Interviewer: A lone tryptophan sits among the tyrosines of this mostly helical site, on a tetratricopeptide repeat protein from Salmonella enterica. The binder is a nanobody, and both chains are numbered sequentially.

The target is: NILGYFYLNGKRGIKRDLQKGVQWYELAAAQGNADALINLGEIYYSGTQAPLDYARAFEFFDRAAKMGKSRALNYLAWMYTNGQFVDTDCRKAAELFAQGRTSFADDPHFQVTCEKDRQARAEAVAMREK

The starting nanobody is: QVQLVEYGGGSVQAGGYLRLSCVASGSLGRLLKMGWYRQAPGKERELVASIFLDGNTAYADSVKGRFTISRDNAKNTVYLQMNSLKPEDTAVYYCAAQRMGEDLPTYWGQGTQVTVSS

Predicted structure:
Amino acid sequence: NILGYFYLNGKRGIKRDLQKGVQWYELAAAQGNADALINLGEIYYSGTQAPLDYARAFEFFDRAAKMGKSRALNYLAWMYTNGQFVDTDCRKAAELFAQGRTSFADDPHFQVTCEKDRQARAEAVAMREK
Amino acid sequence: QVQLVEYGGGSVQAGGYLRLSCVASGSLGRLLKMGWYRQAPGKERELVASIFLDGNTAYADSVKGRFTISRDNAKNTVYLQMNSLKPEDTAVYYCAAQRMGEDLPTYWGQGTQVTVSS
């Protein structure tokens, strides 16, 4: 895991090498290191050390979440909030934040983004009840 | 240690414009989202706009169409272009950032005063 960091950032005399950094992280993940999955997800989510790839980011975060890492649940929740790779699903995002035992459903970015979705659903229900 | 410094506040007449910037420095890592909040006297701090790494944005209803948030990820800088300013926009504006990583606290700047006169 630390070697993956050094390869990706060119630290401690190690030349930057994206491919080796990712390979070291994948090896650590194969050994059950869920933090390595989160690091891989972050690399593809941010697009700063590798080309942005939400499908890969989602896959790595999903794998880490299934291994019990609550931090991965937060990233998945934000992807559902912002419609990144997946369609926006504010109910799913709130469930994932709750599973991660955080209060990010109270985060103003989530509240503002998901307020329109909640209002649209309430209006649709109200119209049907007429 | 993330340090946020706001620039660009001041006084302007109603209908005017201002551009705020906020530079994040220190031991940063990657910043998941950045944003602007404001607090008028006697009121709670409220979201103005926020922006994720990929440019996905959220705006308070009170500023939509008038304010634009943008960011420069290479410089860890976030901007707020404020057009068609109204007296009710008068407040202290705070930059906020949330970093990627295991600890996800929100970091706050010291604030910059924006005053809009009638």

What kind of evidence are we discussing?

Designer: All structures and effects on binding here are computed predictions, with no laboratory measurement behind them. Each mutant is compared with the template, meaning the best design so far.

Interviewer: What does A58T do in the nanobody's CDR2?

Designer: It scores level with the template and isn't kept. Threonine rests against target H109 and V112 as alanine does, and adds a hydrogen bond to target T113 that brings no evident benefit.

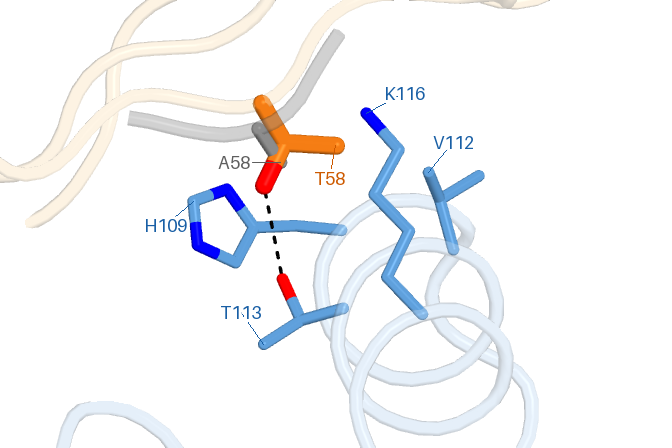
A58T near target H109, V112 and T113, with the old side chain gray, the new one orange and target residues blue. The close-ups each come from a single predicted structure, whose polar contacts are dashed; the text goes by what most predictions agree on, which may be fewer bonds.

Interviewer: How about K33T in CDR1 with F52N in CDR2?

Designer: That scores below the template, with no reliable placement on the target. Binder K33 ordinarily forms a salt bridge with target D107, and binder F52 lies against target W78 and H109. Losing the aromatic ring could matter, but the substitutions can't be separated.

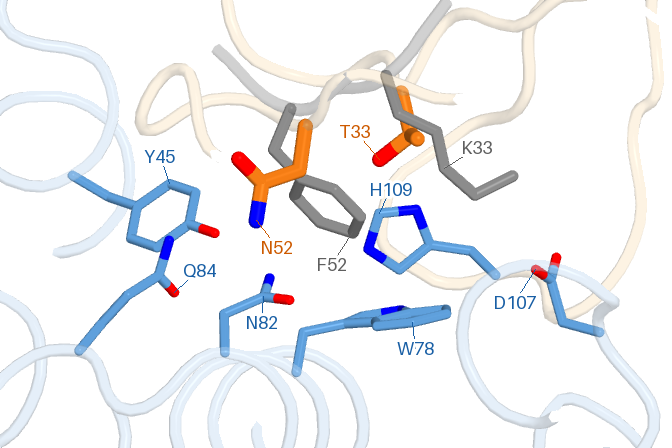
F52N and K33T, overlaid on the template's pose, near target W78, D107 and H109.

Interviewer: And R30T in CDR1 and A58H, together with G101W and E102W in CDR3?

Designer: The mutant scores below the template, and its position is uncertain. In the template, binder G101 hydrogen-bonds through its backbone to target Y75, while binder E102 just grazes target R71. Two tryptophans might crowd that loop, though any of the four substitutions could be responsible.

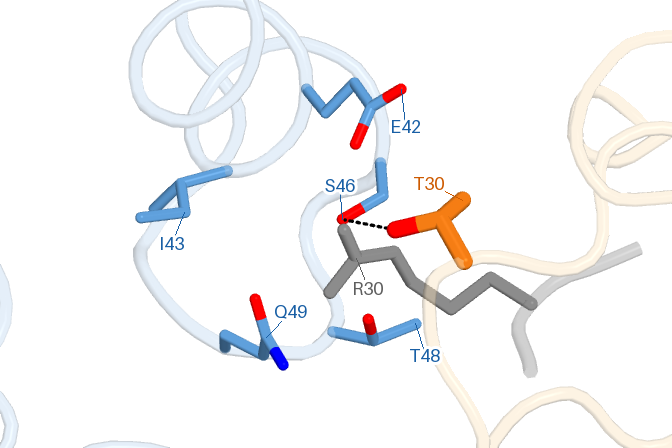
R30T near target E42, T48 and Q49.

Interviewer: What about R30T alone?

Designer: It also scores below, with no dependable pose, so this substitution is enough to hurt. The template's arginine lies against target T48, and threonine may lack the necessary reach or charge.

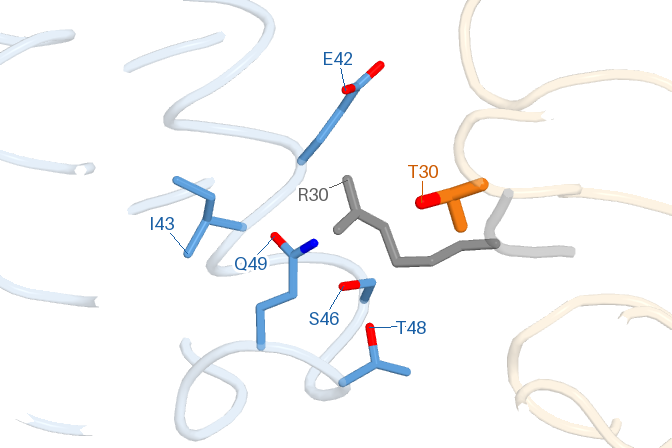
R30T with target S46, T48 and Q49.

Interviewer: Suppose we pair L32A in CDR1 with A58I?

Designer: The pair scores below the template and cannot be docked convincingly. Alanine shortens the side chain that meets target Y45, while isoleucine adds bulk by target H109 and V112. Either might be the trouble.

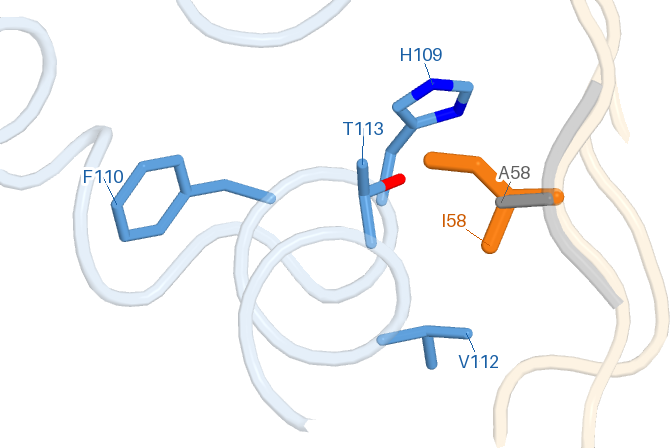
A58I, overlaid on the template's pose, near target H109 and V112.

Interviewer: What happens with R30Y and F52H?

Designer: This mutant scores below the template, its placement unresolved. It gives up both the arginine by target T48 and the phenylalanine by target W78 and H109. Rings at both positions evidently aren't sufficient.

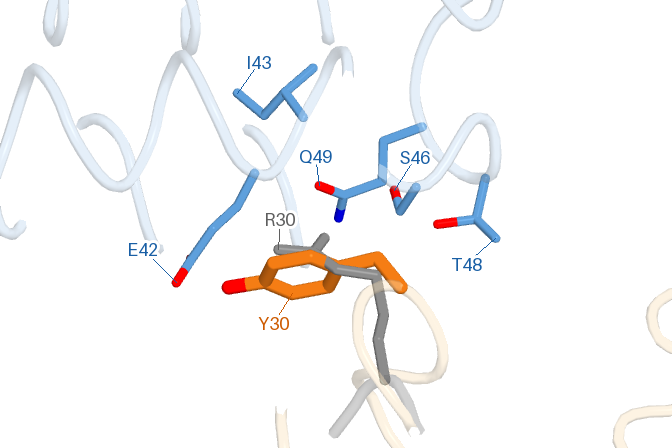
R30Y near target E42, T48 and Q49.

Interviewer: And D54N, in CDR2?

Designer: It scores above the template and replaces it. The aspartate hydrogen-bonds to target Y54 and Q84. Asparagine keeps the bond and packing with target Y54, but exchanges the Q84 bond for one to the backbone of target Y45. Its amide can donate hydrogen bonds, which a charged aspartate cannot, and that may explain the gain.

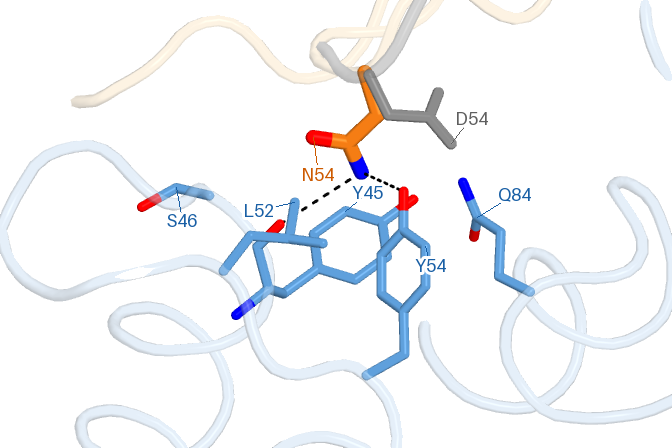
D54N among target Y45, Y54 and Q84.

Interviewer: How do L28V and K33R in CDR1, N56I in CDR2 and Q98M in CDR3 fare together?

Designer: They score above the template, and all four carry forward. Binder I56 lies against target N82 and Q84, giving up asparagine's hydrogen bond to Q84. Binder R33 preserves the salt bridge to target D107, M98 keeps the contact with target F104, and position 28 makes no lasting contact either way. Elsewhere, binder L104 gains target Y75 and binder E102 leaves target R71. More nonpolar packing may help, but no single substitution earns the credit.

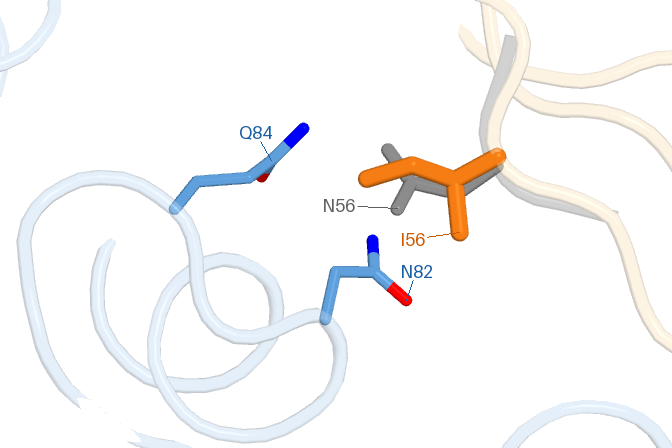
N56I beside target N82 and Q84.

Interviewer: What about R33N with L53I in CDR2?

Designer: The pair scores above the template and becomes the new one. Binder N33 loses the contacts with target D107 and H109, so that salt bridge appears dispensable. Binder I53 touches target Y45 as well as S46, whereas leucine meets only S46. The branched side chain may fit better, though its effect isn't isolated.

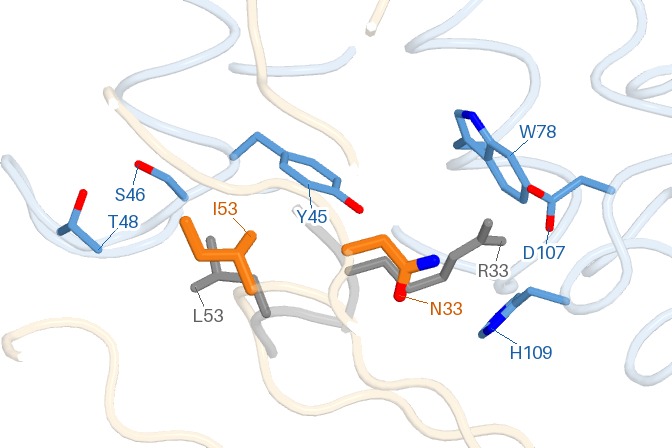
L53I and R33N near target Y45, S46, D107 and H109.

Interviewer: And R30P with T57S in CDR2?

Designer: That scores far below the template. By now, binder R30 forms a salt bridge with target E42 and a hydrogen bond with target Q49, and proline supplies neither. Binder T57 only brushes target H109, so the arginine looks like the greater loss. Binder L104 also leaves target Y75.

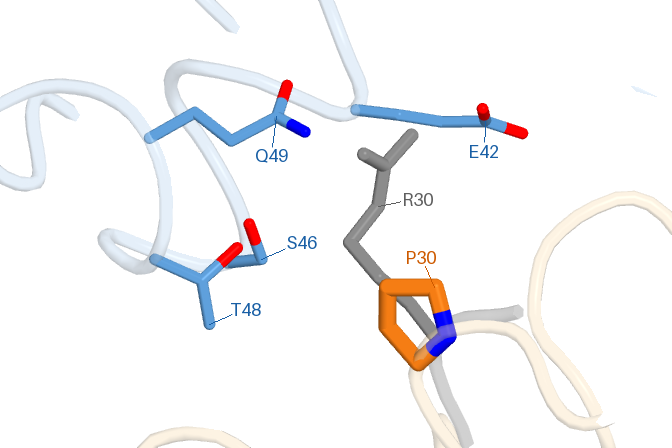
R30P near target E42 and Q49.

Interviewer: What does M98R do?

Designer: It scores below the template. The methionine lies against target W78 and F104. Arginine keeps F104 and gains a salt bridge to target D107, but loses W78, while binder G101 and L104 both lose target Y75. I infer that packing among these aromatics outweighs the added charge pair.

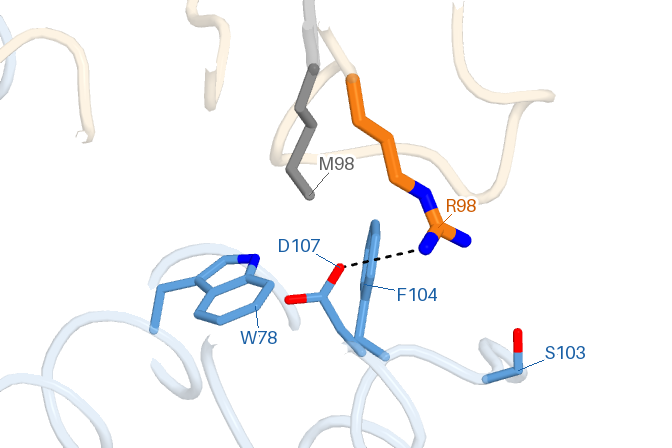
M98R among target W78, F104 and D107.

Interviewer: How about R30T with L104R in CDR3?

Designer: Together they score far below the template. Binder T30 merely skims target S46 and T48, with no bonds to E42 or Q49. Binder R104 hardly reaches target F104, whereas leucine nestles against both that ring and target Y75. R30T hurts alone in the starting design, so the share due to L104R is unclear.

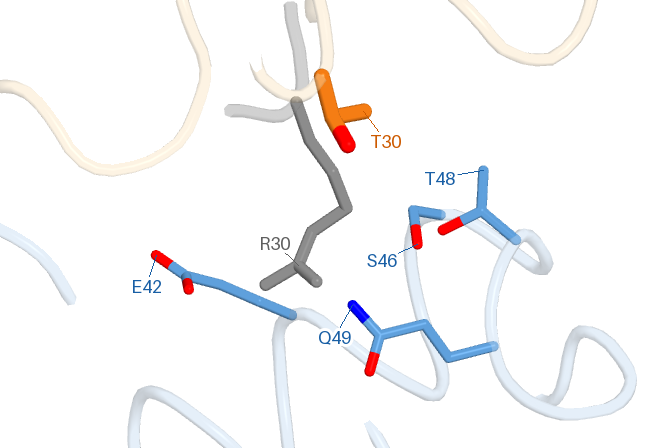
R30T beside target E42, S46, T48 and Q49.

Interviewer: And N54D?

Designer: The reversal scores below the template. Here asparagine hydrogen-bonds to target Y45, Y54 and Q84, and aspartate keeps only the latter two. Binder I53 also loses target Y45, and a new salt bridge from binder E102 to target R71 doesn't compensate. Both directions of this swap favor the amide.

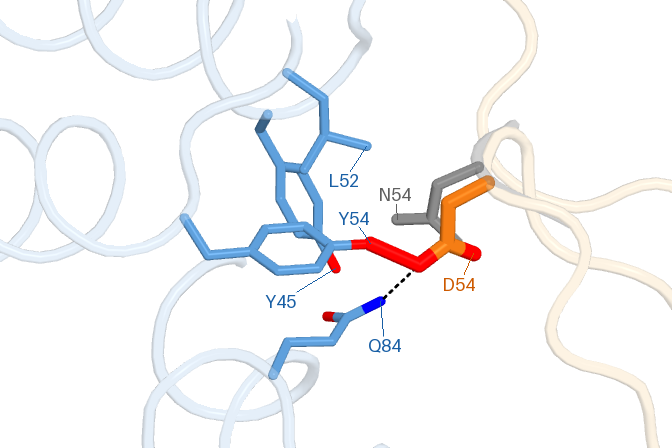
N54D among target Y45, Y54 and Q84.

Interviewer: What about S50N, F52Y, N54F and Y59R, all in CDR2?

Designer: The set scores far below the template, without a trustworthy pose. Phenylalanine cannot make binder N54's side-chain hydrogen bonds, and both binder S50 and F52, which meet target H109, grow larger. Binder Y59 has only a glancing contact with target V112. Blame can't be assigned to one substitution.

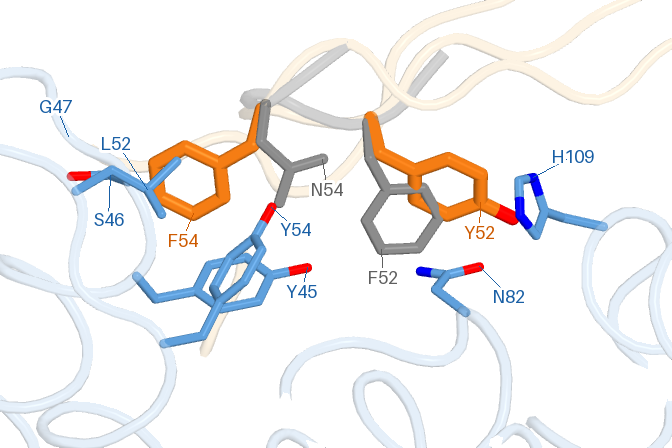
N54F and F52Y, overlaid on the template's pose, near target Y45, Y54 and H109.

Interviewer: And R30L, L32I, S50K and E102G?

Designer: This mutant scores far below the template, with no clear docking position. Leucine cannot pair with target E42, and a long lysine replaces the small serine that hydrogen-bonds to target H109. Both are plausible causes, though the changes by target Y45 and R71 could contribute.

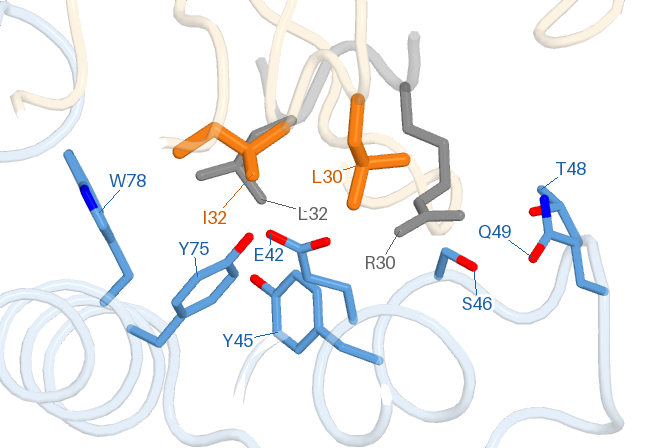
R30L and L32I near target E42, Y45 and Q49.

Interviewer: What does L104F do?

Designer: It scores about even with the template, which stays. The new ring keeps leucine's contacts with target Y75 and F104 and extends to target R71 and N74. However, binder G101 loses its backbone bond to target Y75, perhaps offsetting the extra packing.

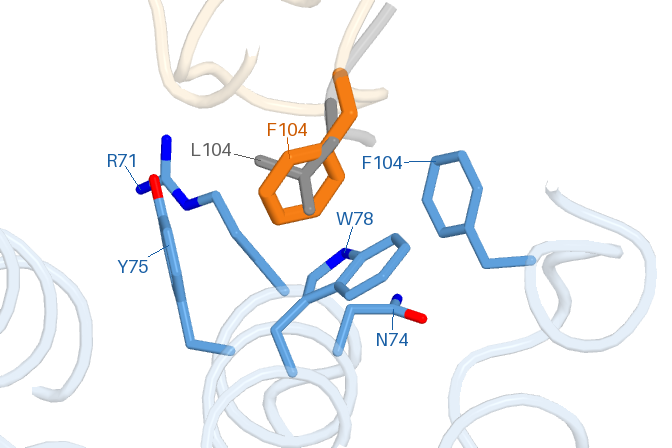
Binder L104F among target R71, N74, Y75 and F104.

Interviewer: How about S50K, I53V, G101Y and L104I?

Designer: They score far below the template, and no convincing complex emerges. Lysine again displaces the serine by target H109, valine trims the side chain at target Y45 and S46, and both CDR3 substitutions alter residues touching target Y75. Crowding is possible, but the cause remains open.

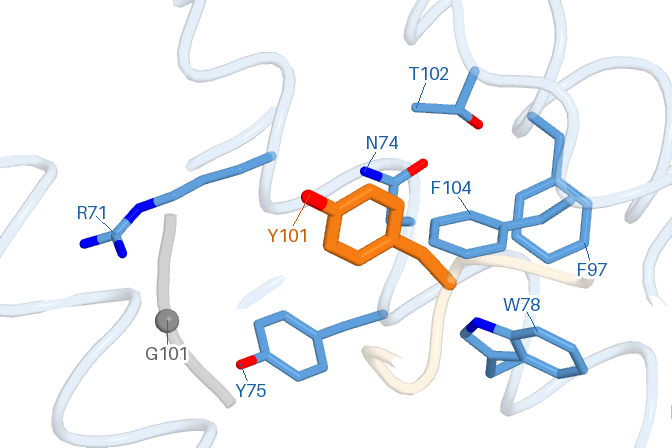
G101Y, overlaid on the template's pose, near target R71, Y75 and W78.

Interviewer: And M98R with D103Y in CDR3?

Designer: The pair scores far below the template. Binder R98 again trades target W78 for a salt bridge to D107, and binder L104 loses target Y75. Binder Y103 meets target F104 more fully than aspartate does, yet the drop exceeds that of M98R alone, which the contacts don't readily explain.

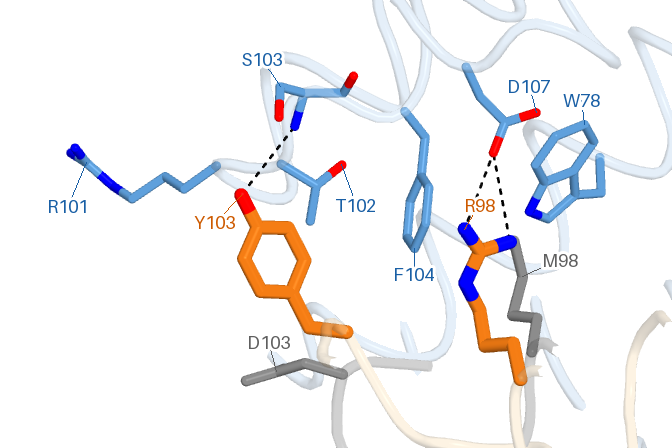
M98R and D103Y near target W78, F104 and D107.

Interviewer: Which design is best overall?

Designer: The one carrying L28V, K33N, L53I, D54N, N56I and Q98M. It scores far above the start, with moderate confidence in its predicted interface.

Its sequence is: QVQLVEYGGGSVQAGGYLRLSCVASGSVGRLLNMGWYRQAPGKERELVASIFINGITAYADSVKGRFTISRDNAKNTVYLQMNSLKPEDTAVYYCAAMRMGEDLPTYWGQGTQVTVSS

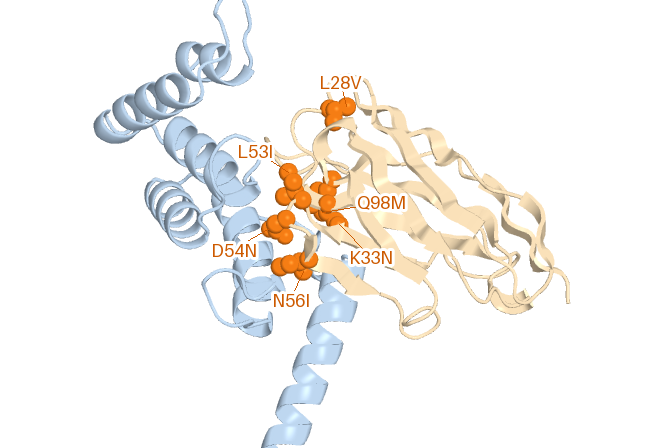
The final complex, with the target pale blue, the binder pale orange and side chains that differ from the start as orange spheres.

Interviewer: So what does this target want from a binder?

Designer: The predictions favor arginine at binder position 30, facing target E42 and Q49, and asparagine at 54, bonding to target Y45, Y54 and Q84. They favor methionine over arginine at 98, against target W78 and F104, and accept leucine or phenylalanine at 104, by target Y75.

The best design also sets binder L32 and I53 against target Y45, F52 against W78 and H109, and I56 against N82, with small S50 and G101 hydrogen-bonding to H109 and Y75. Support for those choices is weaker, since none changes alone.

The predictions argue against replacing binder R30, putting aspartate at 54, or sacrificing packing on the target's aromatic rings for a salt bridge to its D107.